Q: Which surface does the binder cover on this target, a DUF1566 domain-containing protein from Alistipes?

Target: MKLLLYAVCFAALVGCSPKYGVGDYYEAEGVRGVVFSVTDGGRHGKILSLEETSLPWQTGRGIDVVGAADQDNGAVNLEQVKSQDNWQERFPAFAWCAGLGEGWYLPAVNEMAEINASHEAVNAALVAVQGTPLETQGVTFLYWSSTETGKYEASGGWLYAKSFKPSDEIKNYSQHVRAVRAF

Starting binder: LEALYRQLEELTIPIDFYEGSIEQLKDSGDEDAVAPDTGKTLRYAREKLAEAEARYRAVEAEIARLQ

Predicted starting complex, target first:
Amino acid sequence: MKLLLYAVCFAALVGCSPKYGVGDYYEAEGVRGVVFSVTDGGRHGKILSLEETSLPWQTGRGIDVVGAADQDNGAVNLEQVKSQDNWQERFPAFAWCAGLGEGWYLPAVNEMAEINASHEAVNAALVAVQGTPLETQGVTFLYWSSTETGKYEASGGWLYAKSFKPSDEIKNYSQHVRAVRAF
Amino acid sequence: LEALYRQLEELTIPIDFYEGSIEQLKDSGDEDAVAPDTGKTLRYAREKLAEAEARYRAVEAEIARLQ
């Protein structure tokens, strides 16, 4: 009985990964964020950074196509940007996101749509932990995605109550920048 | 309030860009004329300028409301 109870308790603690829901605060191994997307019954997903900034997608002279055109995975876009000479100065929005730590990146356009779908729960969680809420109202800047759409443009968008509506925006125009990370 | 004034300054970037695109293409008289450098039409540039100008006016209105 005691050995079986001990084995059950030990297996329960060891055999169960944490399960997260959308809007949960995530903190594990020094990584902090708010869950906006989940898979595998909540054992995996994506978190949003607690803070944001305002930066251009690309700056400097010689703005050109980079090939960062993945619509679903901003980590793929980050790898394209990292292949560029002096990328940390030339791609400030990407550099800020990557600078938060390993695995952090600027979300692709369809990842922004996932954030928007959960923005009420995400904002409630951000407020509770004294993070910066996503801007979902007013006349302020849009949010950058990592998805390139042309030589001078990348996809960005406003976070609306109903749906994310992407817009092609000039790369050297400073916009809200938020980072995401898989867990 | 200071963030709104910064936003007006930033909005000059897309406004100036699309005004330049329109200036390049307007003499064609064809809304479907395409800029080789961007692959975008005169119609597209006019739509984007109108969007940026509408944002500019919305920010101005908000500044006025807060004063």

A: Its two helices and connecting loop lie across strands and loops bearing the target's Val139 to Phe141, Lys151 to Glu153, and Asp168 to Tyr173. Here, residues numbered above 130 are the target's and the rest are the binder's. All structures and binding effects come from computer prediction, not laboratory measurement.

Q: Any binding benefit from Phe17Asp?

A: None; it's a large predicted liability. Phe17, on the first helix, rests against Tyr152 and Ile170. With aspartate, the binder finds no reliable placement, probably because a small, charged group cannot cover that hydrophobic patch.

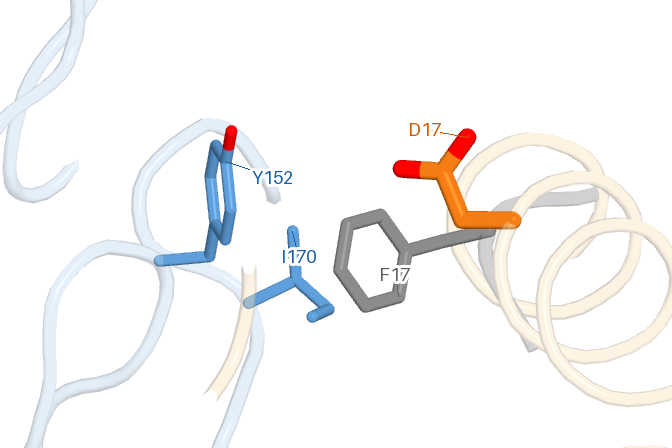
Phe17Asp overlaid on the earlier pose near Tyr152 and Ile170, with the old side chain gray, the new orange and target residues blue. In every panel, a dashed line is a polar contact in that particular model; the description keeps to bonds found in a majority of the models.

Q: With Lys40Glu, would the complex be more or less stable?

A: Much less stable, by prediction. Lys40, in the loop, forms a salt bridge with Glu153. Reversing the charge presumably turns attraction into repulsion, and no dependable pose emerges.

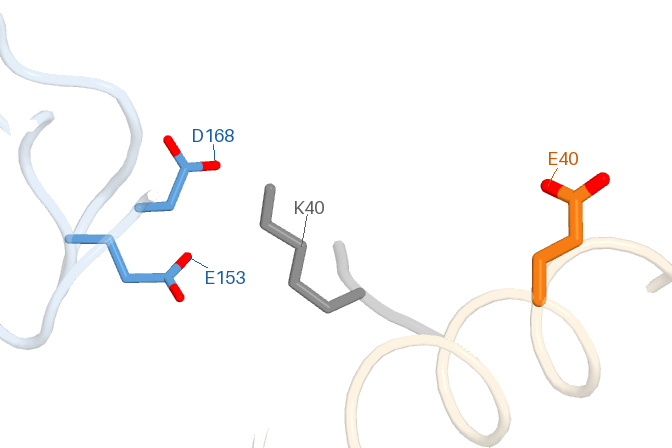
Lys40Glu overlaid on the earlier pose near the target's Glu153 and Asp168.

Q: Is Leu11Ile worth it?

A: Not for binding; little change is expected. Both isomers touch Tyr173 from the first helix, so the starting design remains the incumbent, the best so far.

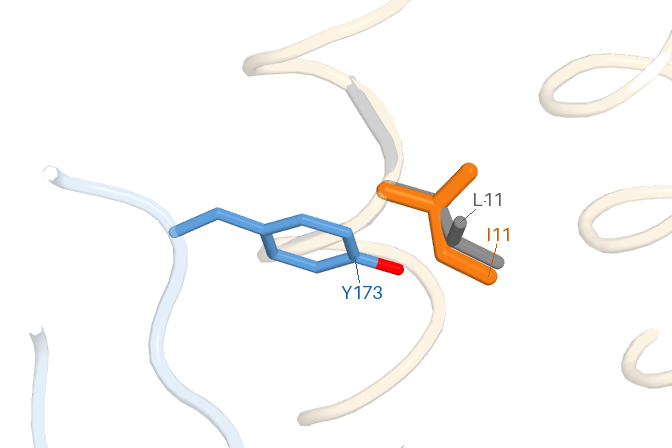
Leu11Ile with the target's Tyr173.

Q: Should Glu10Asp + Lys40Arg + Tyr44Phe be avoided?

A: Yes, predicted binding drops. The shorter Asp10 still touches Tyr173 but loses the hydrogen bond to Ser174's backbone. Arg40 keeps the Glu153 salt bridge and reaches Thr149's backbone. Phe44, on the second helix, lacks the hydroxyl that bonded to Glu153. The lost hydrogen bonds may explain the drop, but no single mutation can be blamed.

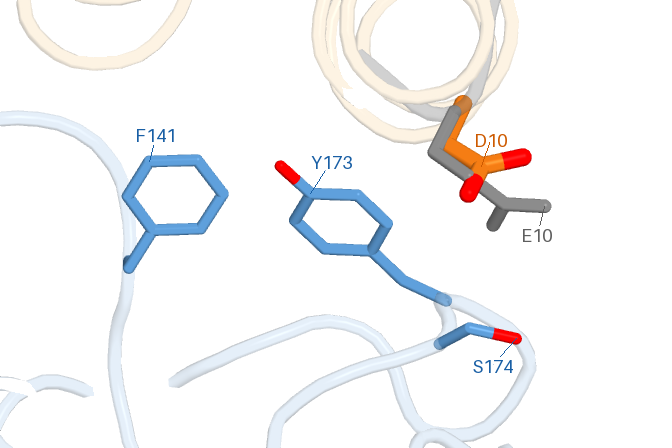
Glu10Asp with the target's Phe141, Tyr173 and Ser174.

Q: Any benefit from Glu10Tyr + Glu51Asp + Arg55Trp?

A: Yes, a predicted benefit, and this variant becomes the incumbent. Arg55, on the second helix, touched Trp158 and paired with Glu169. Tryptophan gives up that salt bridge but nestles against Thr140, Leu142, Trp158 and Gln175, and hydrogen-bonds to the backbone at Val139 and Thr140. Tyr10 lies against Tyr173 and Ser174, while position 51 goes from grazing Ser167 to no lasting contact. Broader aromatic packing plausibly helps, though the three mutations cannot be separated here.

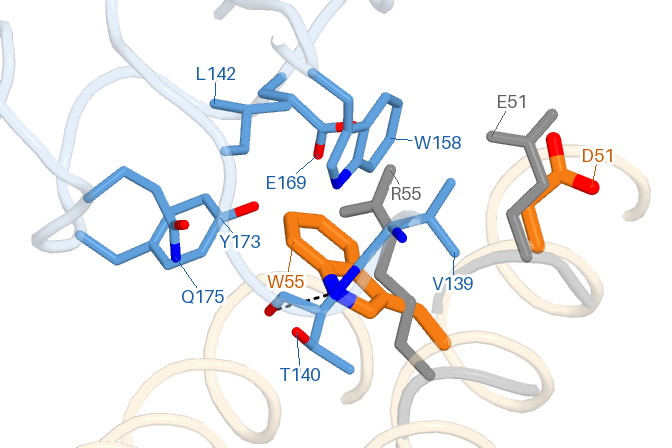
Arg55Trp and Glu51Asp with target residues including Val139, Thr140, Leu142, Trp158 and Glu169.

Q: Would Ala3Arg make the complex more or less stable?

A: Far less stable, in the model. Ala3, early in the first helix, sits against Phe141. Arginine forms a salt bridge with Glu135 instead, while Leu4 loses Phe141 and Lys48 loses its pairing with Glu169. The long side chain seems to unsettle the surrounding fit.

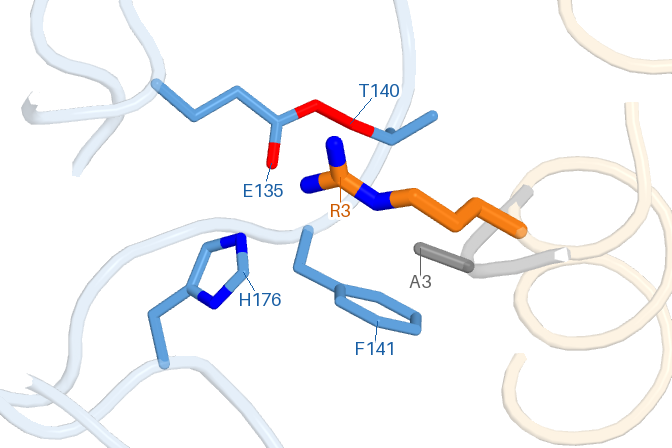
Ala3Arg with the target's Glu135, Thr140, Phe141 and His176.

Q: What about Pro14Ala: worth it?

A: Probably, yes. A gain in binding is predicted, making this the incumbent. Pro14 touched Tyr173, whereas alanine merely brushes Ile170. However, Tyr10 now hydrogen-bonds to Glu169 and the backbone of Ile170. Removing a proline may relax the first helix and let Tyr10 settle there.

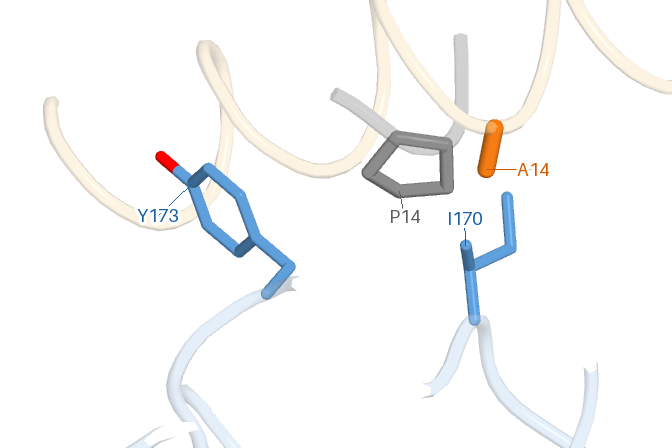
Pro14Ala with the target's Ile170 and Tyr173.

Q: Should Gln7Phe + Tyr44Gln + Glu62Asp be avoided?

A: Yes, predicted binding falls sharply, with no trustworthy pose. In the incumbent, Gln7 lies against Thr140 and Phe141, Tyr44 hydrogen-bonds to Glu153 and Asp168, and Glu62 bonds to Gln137 and touches Val139. Added bulk at 7 or shorter reach at 44 or 62 could each be responsible.

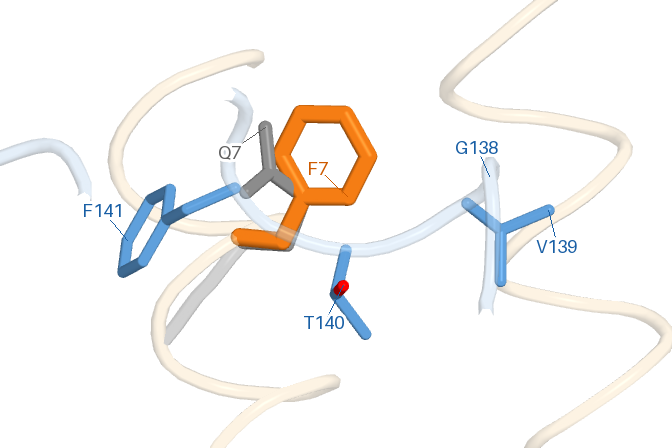
Gln7Phe overlaid on the earlier pose near the target's Gly138 to Phe141.

Q: Any binding benefit from Val59Leu?

A: No benefit and no harm are predicted, so the incumbent stays. Late in the second helix, leucine trades valine's contact with Val139 for Thr140, and Ala58 picks up Val139, apparently an even exchange.

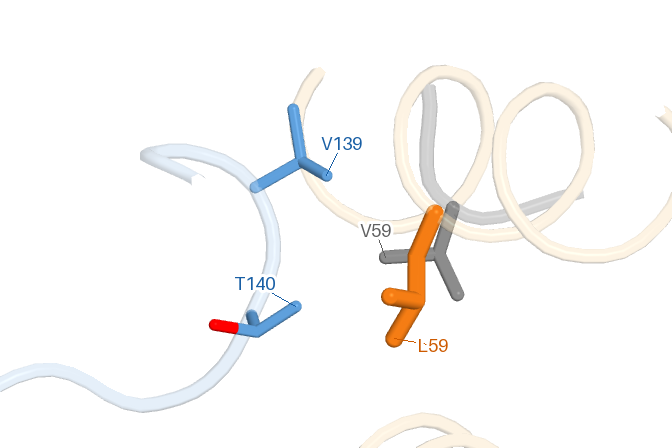
Val59Leu with the target's Val139 and Thr140.

Q: More or less stable with Glu9Ser + Tyr10Trp + Ile13Leu?

A: The modelled complex is much less stable. Position 9 has no persistent contact either way. Trp10 still meets Tyr173 but lacks tyrosine's hydrogen bonds to Glu169 and Ile170, and Leu13 loses isoleucine's contact with Tyr173. In the loop, Asp37 also lets go of Lys151 and Tyr152. Any of these losses could contribute.

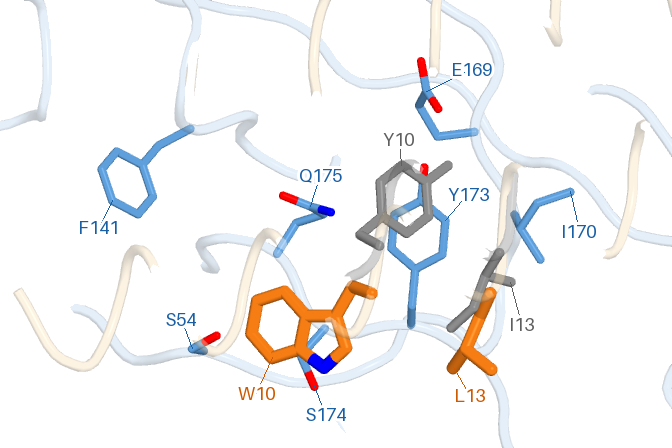
Tyr10Trp and Ile13Leu with target residues including Glu169, Ile170, Tyr173 and Ser174.

Q: Is Ala3Ser + Ala14Val + Asp37Pro worth it?

A: Probably not; binding is predicted to fall. Positions 3 and 14 only graze the target before and after. Proline gives up Asp37's salt bridge with Lys151 and hydrogen bond to Tyr152, while Phe17 and Thr38 also part from Tyr152. New salt bridges elsewhere apparently fail to compensate. Proline is a plausible cause, but isn't tested alone.

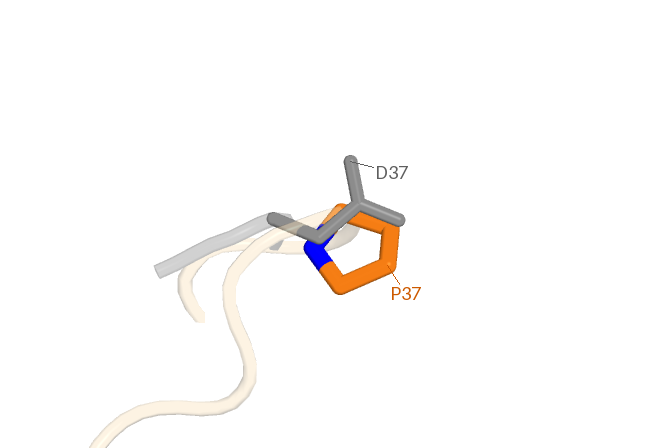
Asp37Pro, with the old binder overlaid on the new pose and no target residue near enough to draw.

Q: Should Leu4Lys + Tyr18Phe + Val59Phe be avoided?

A: Yes, predicted binding drops steeply, and the binder's placement becomes uncertain. The variant puts a charge where Leu4 touched Thr140, removes the Tyr18 hydroxyl that bonded to Glu153, and adds bulk where Val59 met Val139. Their separate effects are unknown.

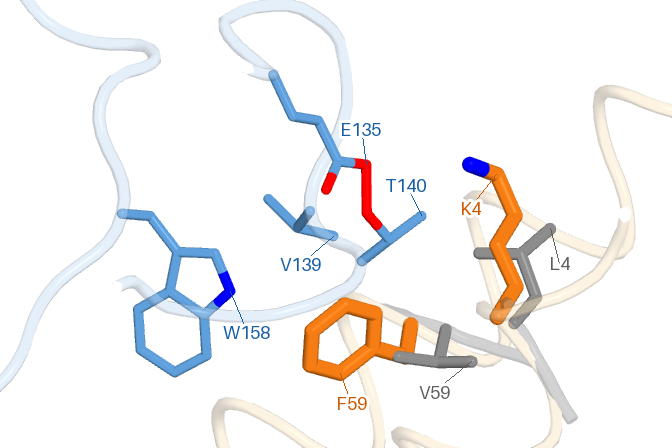
Val59Phe and Leu4Lys with the target's Glu135, Val139, Thr140 and Trp158.

Q: Any benefit from Tyr44Phe alone?

A: None; the predicted penalty is large. The ring touches Asp168, but without the hydroxyl it cannot hydrogen-bond to that residue or Glu153. Asp37 also loses Lys151 and Tyr152, suggesting that this hydroxyl helps hold the neighboring loop against the target.

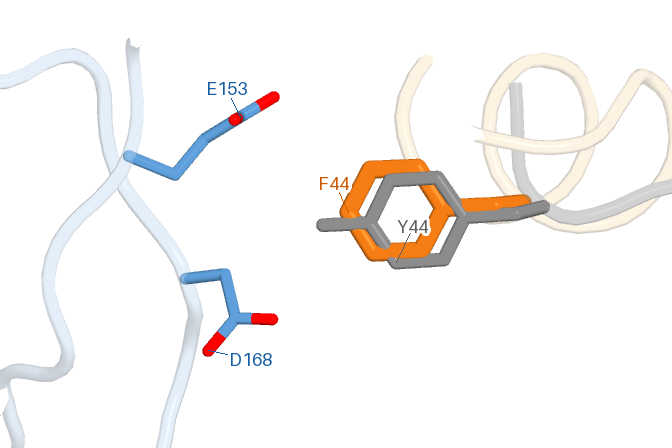
Tyr44Phe with the target's Glu153 and Asp168.

Q: Would reverting with Tyr10Glu leave the complex more or less stable?

A: Much less stable, as computed. Glutamate touches Tyr173 and regains Ser174's backbone, but forfeits the hydrogen bonds to Glu169 and Ile170. Lys40, Tyr44 and Lys48 lose hydrogen bonds too. In this background tyrosine matters in its own right, probably by combining ring packing with a hydrogen-bond donor.

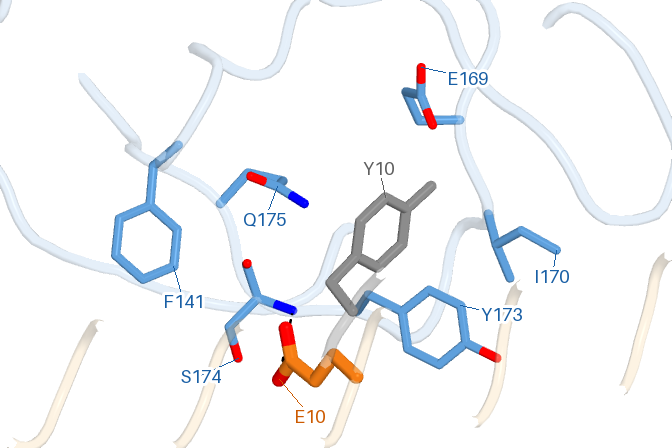
Tyr10Glu with target residues including Glu169, Ile170, Tyr173 and Ser174.

Q: And Lys40Ser, worth it?

A: Probably not; a large fall in binding is predicted, with no convincing pose. The incumbent's Lys40 hydrogen-bonds to Thr149's backbone. Serine, like the earlier glutamate, is shorter and lacks a positive charge, so reach, charge or both may matter beside this acidic patch.

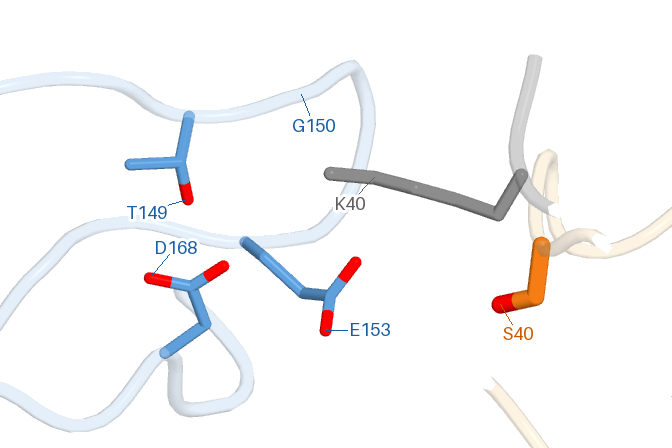
Lys40Ser overlaid on the earlier pose near the target's Thr149, Gly150, Glu153 and Asp168.

Q: Which design comes out best overall?

A: The one carrying Glu10Tyr + Pro14Ala + Glu51Asp + Arg55Trp. It is predicted to bind better than the start, with a confidently modelled interface.

Final binder: LEALYRQLEYLTIAIDFYEGSIEQLKDSGDEDAVAPDTGKTLRYAREKLADAEAWYRAVEAEIARLQ

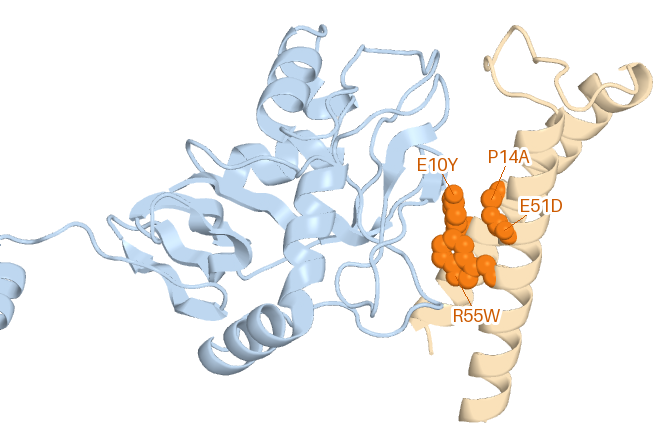
The final complex, with the target pale blue, the binder pale orange and side chains that differ from the start as orange spheres.

Q: What does this target want from a binder?

A: The predictions favor aromatic rings on its hydrophobic patches: Phe17 against Tyr152 and Ile170, Tyr10 against Tyr173 with its hydroxyl engaged nearby, and Trp55 against Leu142 and Trp158, although Trp55 is never tested alone. Around the acidic Glu153, Asp168 and Glu169, they favor hydrogen-bond donors and positive charge, especially Tyr44 and Lys40, with Tyr18 and Lys48 also making contacts. Asp37 complements Lys151 and Tyr152.

Alanine is preferred to proline at 14, while isoleucine at 11 and leucine at 59 are tolerated. The predictions argue against acids at 10, 17 or 40, serine at 40, arginine at 3, and removing the hydroxyl at 44.